Scientist: The target is a DUF2783 domain-containing protein from Alphaproteobacteria: MTNLNTRLLQAHAAGDTKSISALYEEAADAATDDDAAGFFLTHAYVHALEAGLPSVEQLRDRLIKMGRDVPQG

The starting binder is an antibody Fv: VH: QVQLVQSGAEVKKPGSSVKVSCKASGGTFRYSMISWVRQAPGQGLEYLGEVLSVSRITNYNKKFKGRVTITADKSTSTAYMELSSLRSEDTAVYYCARFHGLDSGGFRLLDYWGQGTMVTVSS VL: DVVMTQSPLSLPVTLGQPASISCRSSQSLLGLMGLNGLNWFQQRPGQSPRRLIYKASNRASGVPDRFSGSGSGTDFTLKISRVEAEDVGVYYCMQGGYSPPTFGQGTKLEIK

Structure prediction before any mutation:
Amino acid sequence: MTNLNTRLLQAHAAGDTKSISALYEEAADAATDDDAAGFFLTHAYVHALEAGLPSVEQLRDRLIKMGRDVPQG
Amino acid sequence: QVQLVQSGAEVKKPGSSVKVSCKASGGTFRYSMISWVRQAPGQGLEYLGEVLSVSRITNYNKKFKGRVTITADKSTSTAYMELSSLRSEDTAVYYCARFHGLDSGGFRLLDYWGQGTMVTVSS
Amino acid sequence: DVVMTQSPLSLPVTLGQPASISCRSSQSLLGLMGLNGLNWFQQRPGQSPRRLIYKASNRASGVPDRFSGSGSGTDFTLKISRVEAEDVGVYYCMQGGYSPPTFGQGTKLEIK
């Protein structure tokens, strides 16, 4: 709800990459529009990749299930 | 400094497809989101979609989802946009632009743009 | 889709005088961390767009300080304190927070 933005600001200020990734995933879960959810989940994934988090594969699996794979040409 | 260099102009017939390339250099490609935006002659700017370069995760404008395929090849630092079933109203300059996923704060910022690729669809 | 409306669409300006361009969104752009996902781009004749302002008020690298952005929520302004000849072109606002991202119609700045 409204405290998500404050928590994300605090995580960014602290340089807390694990929390940043988790908070973008939370934003994706709260989104009512699939495009918004996919965009936030992509940010969660990018931060997880940078930090080397174990959640990387789980986040990628979520994006695949949303049809966010690169289609074959 | 990031540079985006696009493939050359194309003339296509209605019903065919076009594939435009966008090669990135001068910075990290890994976390770049490569977005595609078009501009019909004398008109404004319209987003088509984007790809996360490292993982090829895509987002599409629903208006184009059935006709647009966006891909990335991290080994060559190149993104591609293919538009199928071309019509005369697809005549436009097609731009790639990028933003860095770690620095965006959850927004599309489009800090660097390619030079554009003119695609002309005519009989 | 979020509609971005620019005013004016045509802006003739005398060299050295200020210029002001308005951008209004159909929905609030106040988003993550209390920031607005509003960008301003300049497209000079025959060129690709160039980012001037991001997150409503942040000047992009290499952009002269005569350019400034302001506003929050639904109403945003780009100002040029003293217009120079190289400022001729079309200026676009863009919201980057909602999907799809959307652009204003553009404002054509000309030297009269």
């Amino acid at each position: 709800m409204t405290n998500l933005n404050t928590r994300l600001l605090q995580a960014h200020a602290a340089g807390d990459t694990k929390s940043i990734s988790a908070l973008y995933e939370e934003a994706a879960d709260a989104a009512t529009d699939d495009d918004a959810a996919g965009f936030f989940l992509t940010h969660a994934y990018v931060h997880a990749l940078e930090a080397g988090l174990p959640s990387v594969e789980q986040l990628r699996d979520r994006l695949i299930k949303m049809g966010r794979d690169v289609p074959q040409g | 400094q990031v540079q985006l260099v696009q493939s050359g102009a194309e003339v296509k017939k209605p019903g065919s497809s076009v594939k435009v390339s966008c090669k990135a250099s001068g910075g990290t490609f890994r976390y770049s989101m490569i977005s595609w935006v078009r501009q019909a002659p004398g008109q404004g700017l319209e987003y088509l979609g984007e790809v996360l370069s490292v993982s090829r995760i895509t987002n599409y404008n629903k208006k184009f989802k059935g006709r647009v395929t966006i891909t990335a090849d991290k080994s060559t630092s190149t993104a591609y946009m293919e538009l199928s079933s071309l019509r005369s109203e697809d005549t436009a300059v097609y731009y790639c632009a990028r933003f860095h996923g770690l620095d965006s704060g959850g927004f599309r910022l489009l800090d660097y743009w390619g030079q554009g690729t003119m695609v002309t669809v005519s009989s | 889709d979020v509609v971005m409306t620019q005013s004016p669409l045509s802006l003739p300006v005398t060299l050295g005088q200020p210029a002001s361009i308005s951008c209004r969104s159909s929905q609030s752009l106040l988003g993550l961390m209390g920031l607005n996902g509003l960008n301003w781009f300049q497209q000079r004749p025959g060129q690709s767009p160039r980012r001037l302002i991001y997150k409503a008020s942040n000047r992009a690298s290499g952009v002269p300080d005569r350019f400034s952005g302001s506003g929050s929520g639904t109403d945003f302004t780009l100002k040029i304190s003293r217009v120079e000849a190289e400022d001729v072109g079309v200026y676009y606002c863009m919201q980057g927070g909602y999907s799809p991202p959307t652009f204003g119609q553009g404002t054509k700045l000309e030297i009269k």

Where do they meet?

Colleague: On a mostly helical face. I number each chain sequentially and mark binder residues VH or VL; the rest are the target's. VH covers Phe39, His43, Tyr45, Val46 and Glu50 and reaches the loop around Arg68, while VL covers Leu8, Tyr24 and Phe40. The structures and binding effects, however plausible, are computed rather than measured. Each candidate is built on and compared with the reference, the best design so far.

Scientist: Does VL Gly34→Asp/VL Ala60→Ser retain, exceed or fall short of the reference's binding? Neither original residue touches the target consistently.

Colleague: It falls far short in the prediction. No reliable bound arrangement emerges, and the original contacts don't explain why.

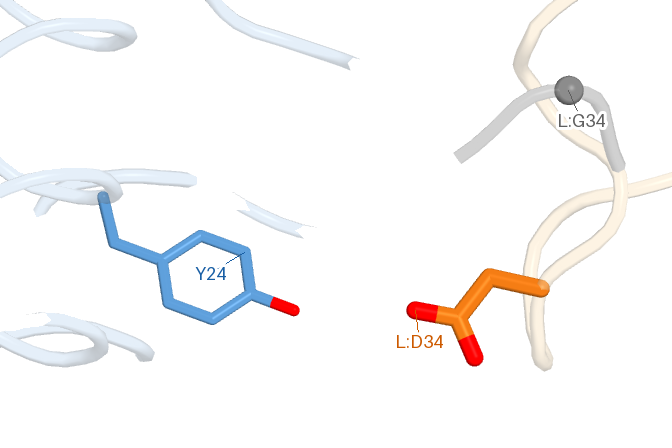
VL Gly34→Asp is overlaid on the reference pose near Tyr24, with the old side chain gray, the new one orange and the target blue. These views use one predicted model apiece and draw its polar contacts as dashes; the discussion ignores those that don't recur across predictions.

Scientist: I'm thinking about VH Leu52→Ile/VH Ser55→Phe/VL Met33→Phe. The leucine touches Thr42, Tyr45 and Val46, the serine Tyr45, and the methionine Leu8, Leu9 and His12. Worth it?

Colleague: Probably not; binding is predicted to fall sharply, with no dependable pose. Rigid rings or altered branching may fit these patches poorly.

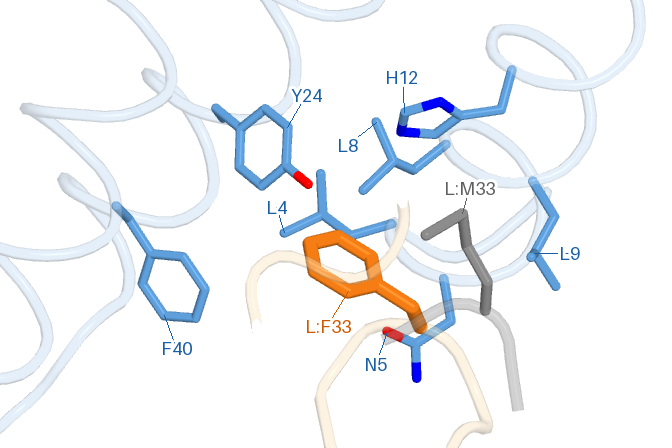
VL Met33→Phe is shown with Leu8, Leu9 and His12.

Scientist: What's the binding outcome of VH Arg56→Pro/VL Ser99→Phe? The arginine lies against Val70, the serine against Asp35.

Colleague: A large predicted reduction. Proline restricts the backbone and phenylalanine adds bulk, but without a trustworthy pose the cause is unclear.

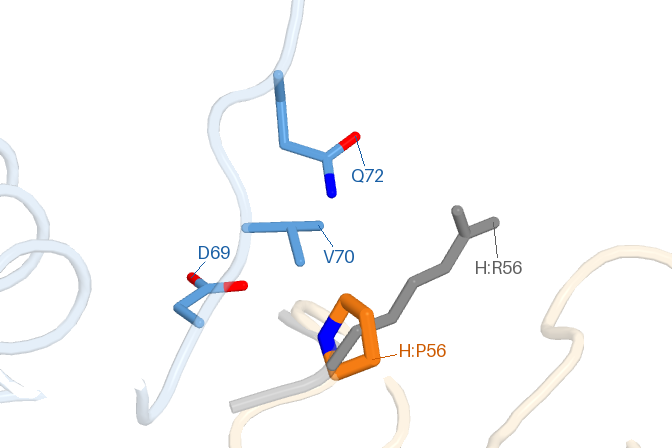
VH Arg56→Pro appears beside Asp69, Val70 and Gln72.

Scientist: Would VH Ile57→Lys/VL Leu32→Ala strengthen the grip? The isoleucine meets Tyr45 and Leu63; the leucine meets Leu8, Tyr24 and Phe40.

Colleague: No, the modelled grip is much weaker, and the placement uncertain. Putting charge in one hydrophobic patch while shrinking the side chain in another plausibly undermines both.

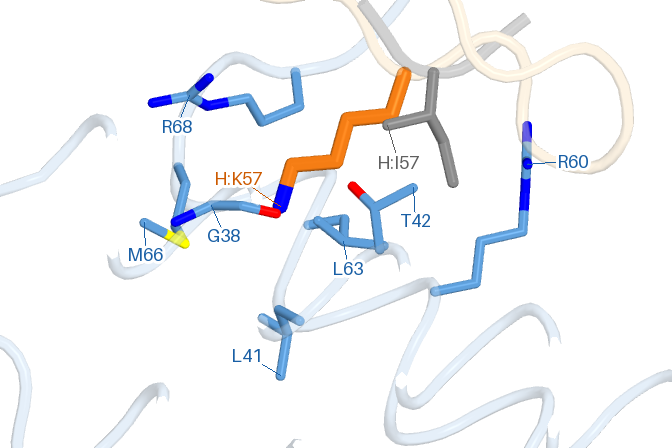
VH Ile57→Lys is overlaid on the reference pose near Thr42, Leu63 and Arg68.

Scientist: What's the likely effect of VH Val54→Thr/VH Leu109→Ile? The valine grazes Leu49, and the leucine has no lasting target contact.

Colleague: Likely a large loss, with no convincing complex predicted. Such sparse contacts don't account for it.

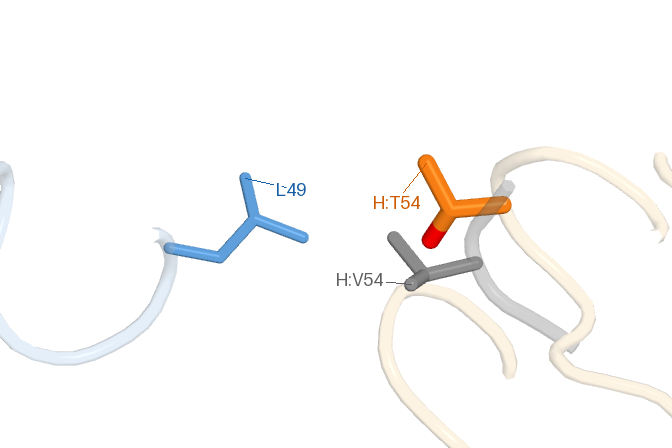
VH Val54→Thr is shown beside Leu49.

Scientist: Does VH Arg56→Leu/VH Ser104→Gln match, exceed or trail the reference? The arginine rests on Val70, and the serine hydrogen-bonds to His43.

Colleague: It trails far behind in predicted binding and finds no clear pose. Glutamine may be too long to preserve serine's bond, though either mutation could be responsible.

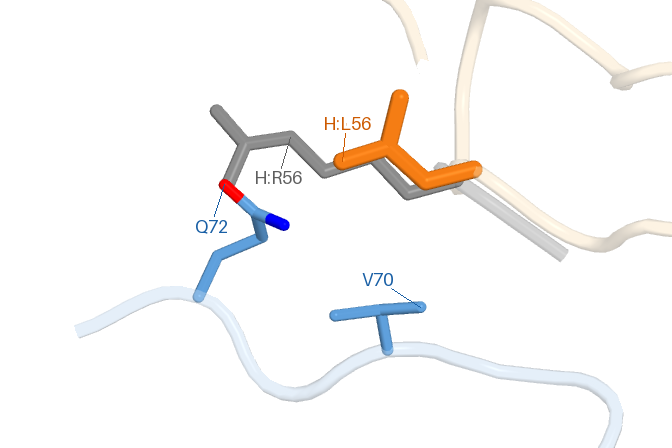
VH Arg56→Leu appears with Val70 and Gln72.

Scientist: Is VH Tyr31→Lys/VH Ile57→Val/VH Gly106→Phe worth trying? The tyrosine covers Val46 and Leu49 and hydrogen-bonds to Glu50. The isoleucine touches Tyr45 and Leu63, and the glycine's backbone bonds to Tyr24.

Colleague: Probably not; a steep drop is predicted, and the geometry is unresolved. Lysine could complement Glu50's charge, but may not replace a ring that both packs and hydrogen-bonds. The other mutations may contribute too.

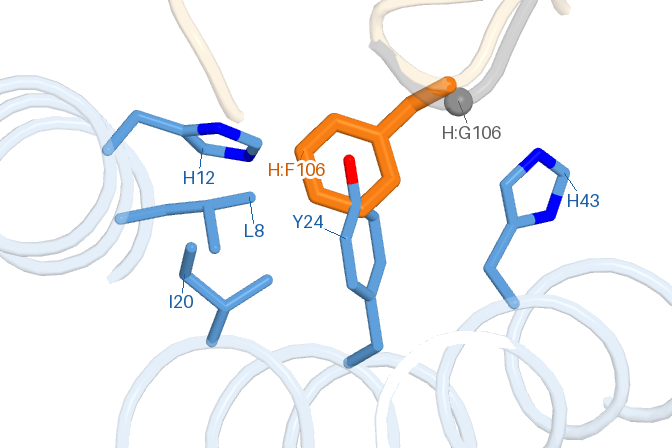
VH Gly106→Phe is overlaid on the reference pose among Leu8, Tyr24 and His43.

Scientist: How does binding come out with VH Arg108→Gly/VL Ser99→Glu? The arginine leans on Phe39, the serine on Asp35.

Colleague: Greatly reduced, by prediction, with no credible pose. Glycine gives up the side chain covering Phe39, and glutamate may repel Asp35.

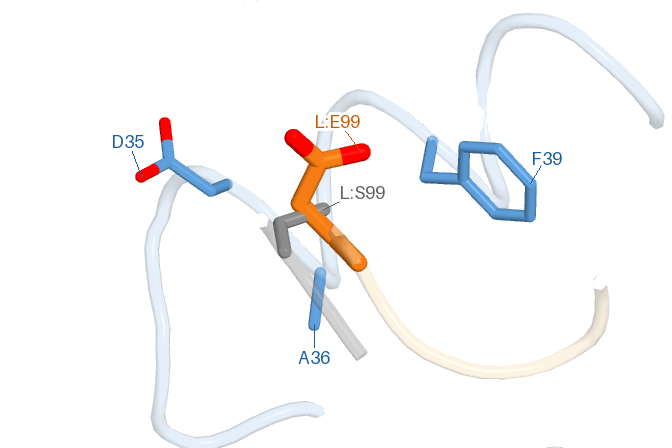
VL Ser99→Glu is shown with Asp35, Ala36 and Phe39.

Scientist: Would VH Arg56→Lys/VH Gly105→Glu/VL Ser99→Arg tighten the hold? The arginine contacts Val70, the glycine skims Tyr24, and the serine contacts Asp35.

Colleague: No, the predicted hold is far weaker. New contacts can't be assigned, but long charged side chains may be hard to accommodate where glycine and serine sit.

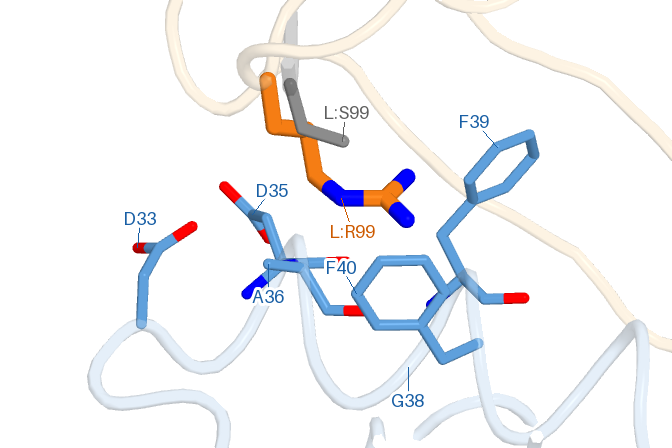
VL Ser99→Arg is overlaid on the reference pose near Asp33, Asp35 and Phe39.

Scientist: What should I expect from VH Asn59→Phe/VH Leu102→Ile/VL Leu32→Asp? The asparagine hydrogen-bonds to Arg68. VH Leu102 touches Val46, His47 and Glu50; VL Leu32 touches Leu8, Tyr24 and Phe40.

Colleague: Expect a loss in binding. The phenylalanine meets Gly38, Phe39 and Arg68, and the isoleucine keeps its predecessor's partners, but the aspartate only brushes Met1 and Phe40. VH Tyr31 also loses its bond to Glu50's backbone. Charge at a hydrophobic patch is a plausible cause.

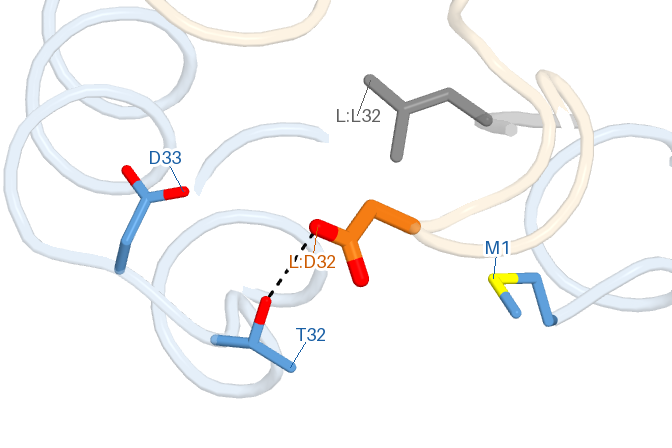
VL Leu32→Asp appears near Met1, Thr32 and Asp33, with the reference binder overlaid on the new pose.

Scientist: Does VH Thr58→Trp/VH Phe99→Leu/VL Met33→Val retain, exceed or fall short of the reference's binding? The threonine pairs backbones with Arg68 and touches Val70. The phenylalanine meets Phe39, and the methionine Leu8, Leu9 and His12.

Colleague: It is predicted to fall short, without a settled pose. Leucine and valine may lack the reach of the residues they replace.

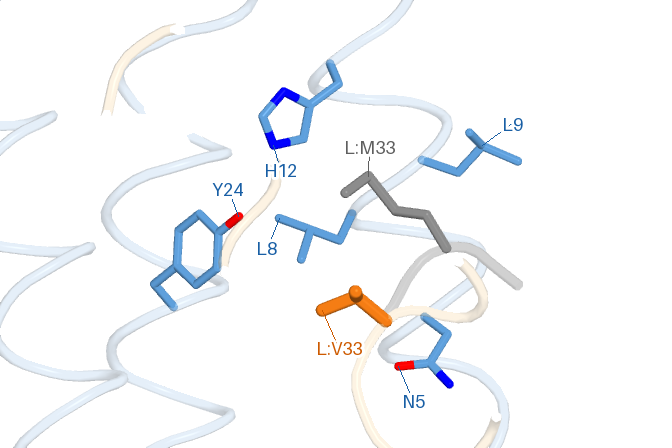
VL Met33→Val is overlaid on the reference pose beside Leu8, Leu9 and His12.

Scientist: I'm considering VH Gly101→Ile/VH Phe107→Leu/VL Gly34→Asp. VH Gly101 just reaches His43, Val46 and His47, the phenylalanine skims Phe39 and His43, and VL Gly34 has no regular partner. Worth it?

Colleague: Probably, yes. A large gain is predicted, and all three mutations enter the reference. VH Ile101 settles against His43 and Val46, while VH Leu107 stays marginal and VL Asp34 grazes Asn5. VH Ile57 gains Asp69, and VH Met33 loses Thr42. The new isoleucine plausibly fills a gap over the helix, although its contribution isn't isolated.

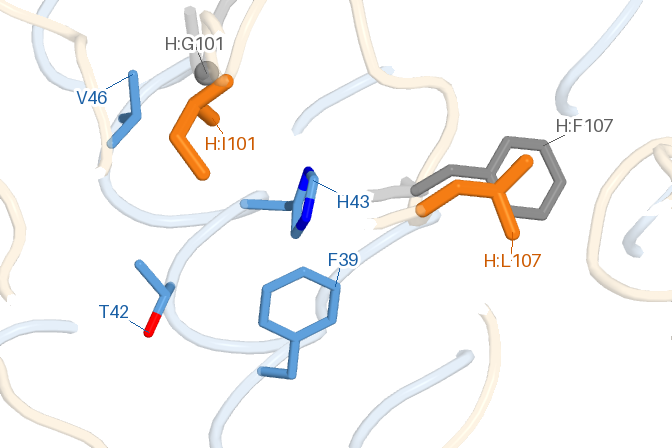
VH Gly101→Ile/VH Phe107→Leu is shown with Phe39, Thr42, His43 and Val46.

Scientist: What's the binding outcome of VH Leu102→Glu/VH Gly106→Phe? The leucine covers Val46, His47 and Glu50, and the glycine's backbone bonds to Tyr24.

Colleague: A large computed reduction. The glutamate lands near Glu50, suggesting repulsion. The phenylalanine reaches Leu8, Tyr24 and Phe40, but VL Leu32 loses Tyr24 and Ala27, so the ring may compete for a patch already occupied.

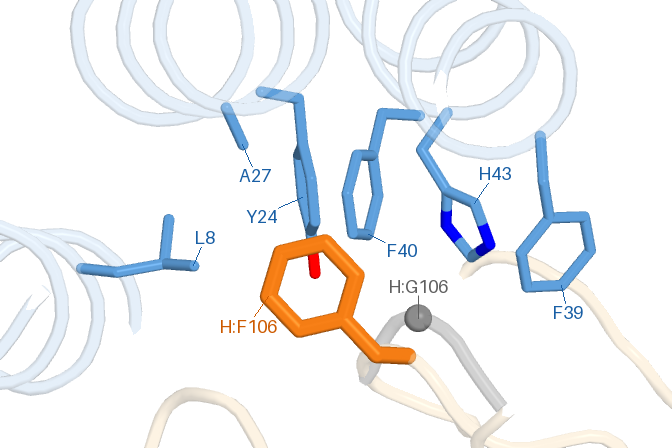
VH Gly106→Phe appears among Leu8, Tyr24, Ala27 and Phe40.

Scientist: Would VH Arg56→Pro/VL Ser99→Phe strengthen this reference's grip? The original residues still touch Val70 and Asp35, respectively.

Colleague: Yes, predicted binding strengthens, and both mutations join the reference. The proline lightly touches the Arg68 loop, and the phenylalanine rests on Asp35. VH Ser55 gains a hydrogen bond to Asp69, VH Met33 meets Phe39, and VH Asn59 switches its bond from Arg68 to Asp35, which loses its salt bridge to VH Lys62. This pair fares badly in the starting design, so its benefit may depend on an interface already anchored elsewhere.

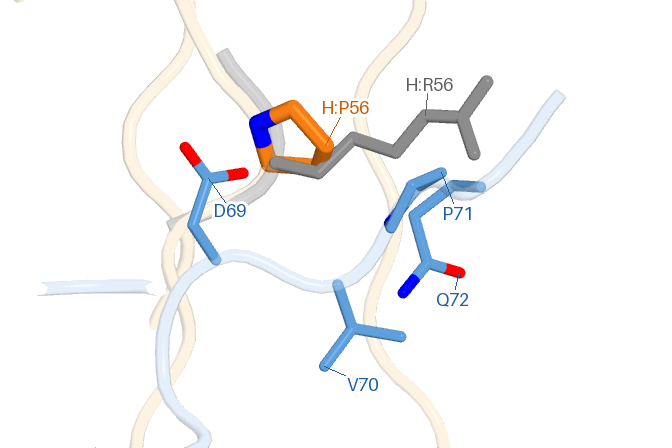
VH Arg56→Pro is shown beside Asp69, Val70, Pro71 and Gln72.

Scientist: What's the likely effect of VH Ile101→Ser/VH Leu107→Tyr/VL Leu32→Thr? The isoleucine covers His43 and Val46, VH Leu107 brushes Phe39 and His43, and VL Leu32 contacts Leu8, Tyr24, Ala27 and Phe40.

Colleague: Likely a severe loss, with no reliable pose predicted. Small polar side chains probably leave two hydrophobic contacts underfilled; the tyrosine's share is unknown.

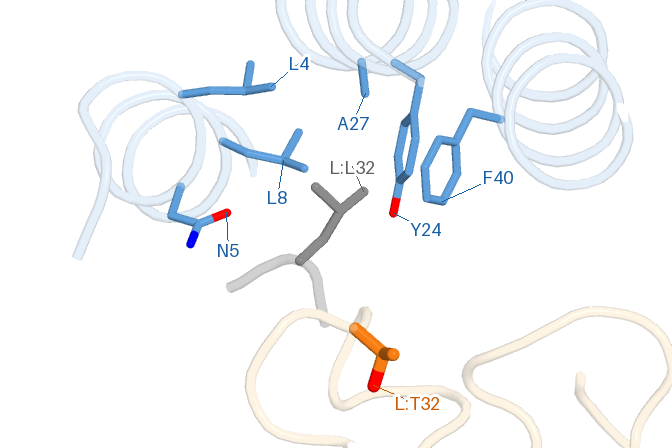
VL Leu32→Thr is overlaid on the reference pose among Leu8, Tyr24, Ala27 and Phe40.

Scientist: Does VH Val54→Ile/VL Asp34→Gly/VL Tyr98→His retain, exceed or fall short of the reference's binding? The valine rests on Leu49, the aspartate grazes Met1 and Asn5, and the tyrosine has no stable target contact.

Colleague: It retains about the same predicted binding, so the reference stands. The isoleucine skims Leu49, the glycine skims Asn5, the histidine finds no partner, and VH Ser55 loses its packing against Tyr45. VL Asp34 looks dispensable, which points to the VH mutations at 101 and 107 for the earlier large gain.

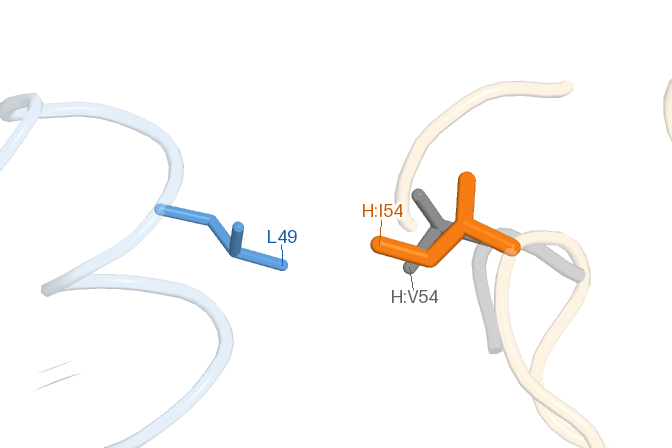
VH Val54→Ile appears beside Leu49.

Scientist: Is VH Pro56→Ile/VH Gly106→Tyr/VL Asp34→Phe worthwhile? The proline brushes the Arg68 loop, the glycine's backbone now bonds to His43, and the aspartate grazes Met1 and Asn5.

Colleague: Probably not; binding is predicted to fall. The isoleucine makes a backbone bond with Val70, the tyrosine meets Phe40, and the phenylalanine meets Asn5 and Leu9. Yet the glycine's bond to His43 disappears, and VL Leu32 loses Ala27. A ring at VH position 106 may again crowd that leucine, outweighing the added contacts.

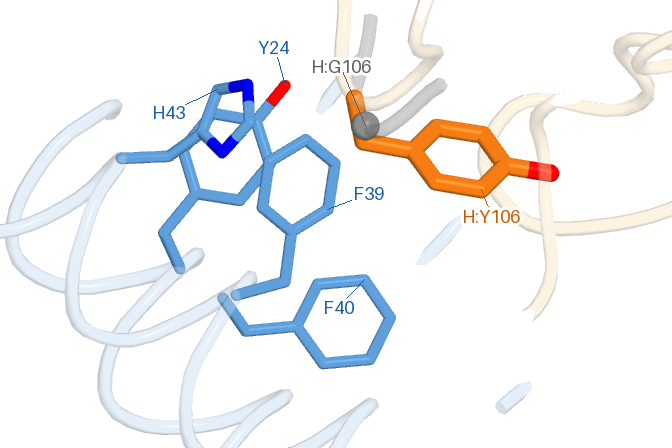
VH Gly106→Tyr is shown with Tyr24, Phe39, Phe40 and His43.

Scientist: Which design is best overall?

Colleague: The one carrying VH Arg56→Pro/VH Gly101→Ile/VH Phe107→Leu/VL Gly34→Asp/VL Ser99→Phe. It has a confidently modelled interface and is predicted to bind far better than the start: VH: QVQLVQSGAEVKKPGSSVKVSCKASGGTFRYSMISWVRQAPGQGLEYLGEVLSVSPITNYNKKFKGRVTITADKSTSTAYMELSSLRSEDTAVYYCARFHILDSGGLRLLDYWGQGTMVTVSS VL: DVVMTQSPLSLPVTLGQPASISCRSSQSLLGLMDLNGLNWFQQRPGQSPRRLIYKASNRASGVPDRFSGSGSGTDFTLKISRVEAEDVGVYYCMQGGYFPPTFGQGTKLEIK

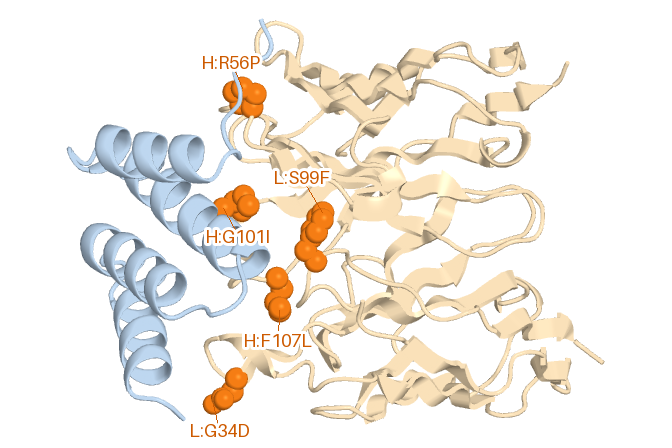
The whole final complex shows the target pale blue, the binder pale orange and the side chains that differ from the start as orange spheres.

Scientist: So what does this target want from a binder?

Colleague: The predictions favor hydrophobic cover for its helices: VH Tyr31, VH Leu52, VH Ile101 and VH Leu102 around Val46, VH Ile57 against Tyr45 and Leu63, and VH Phe99 with the long side chain of VH Arg108 on Phe39. VL Leu32 and VL Met33 do the same around Leu8. Small residues supply hydrogen bonds, with VH Ser104 and VH Gly106 holding His43, and VH Ser55 and the VH Thr58 backbone holding the Arg68 loop.

They disfavor small or polar replacements for VL Leu32 and VH Ile101, an acid beside Glu50, and rings at VH position 106, though each lesson comes from combined mutations. They favor VH Pro56 with VL Phe99 only in the background containing VH Ile101, VH Leu107 and VL Asp34, so that pair should be judged together with the rest of the interface.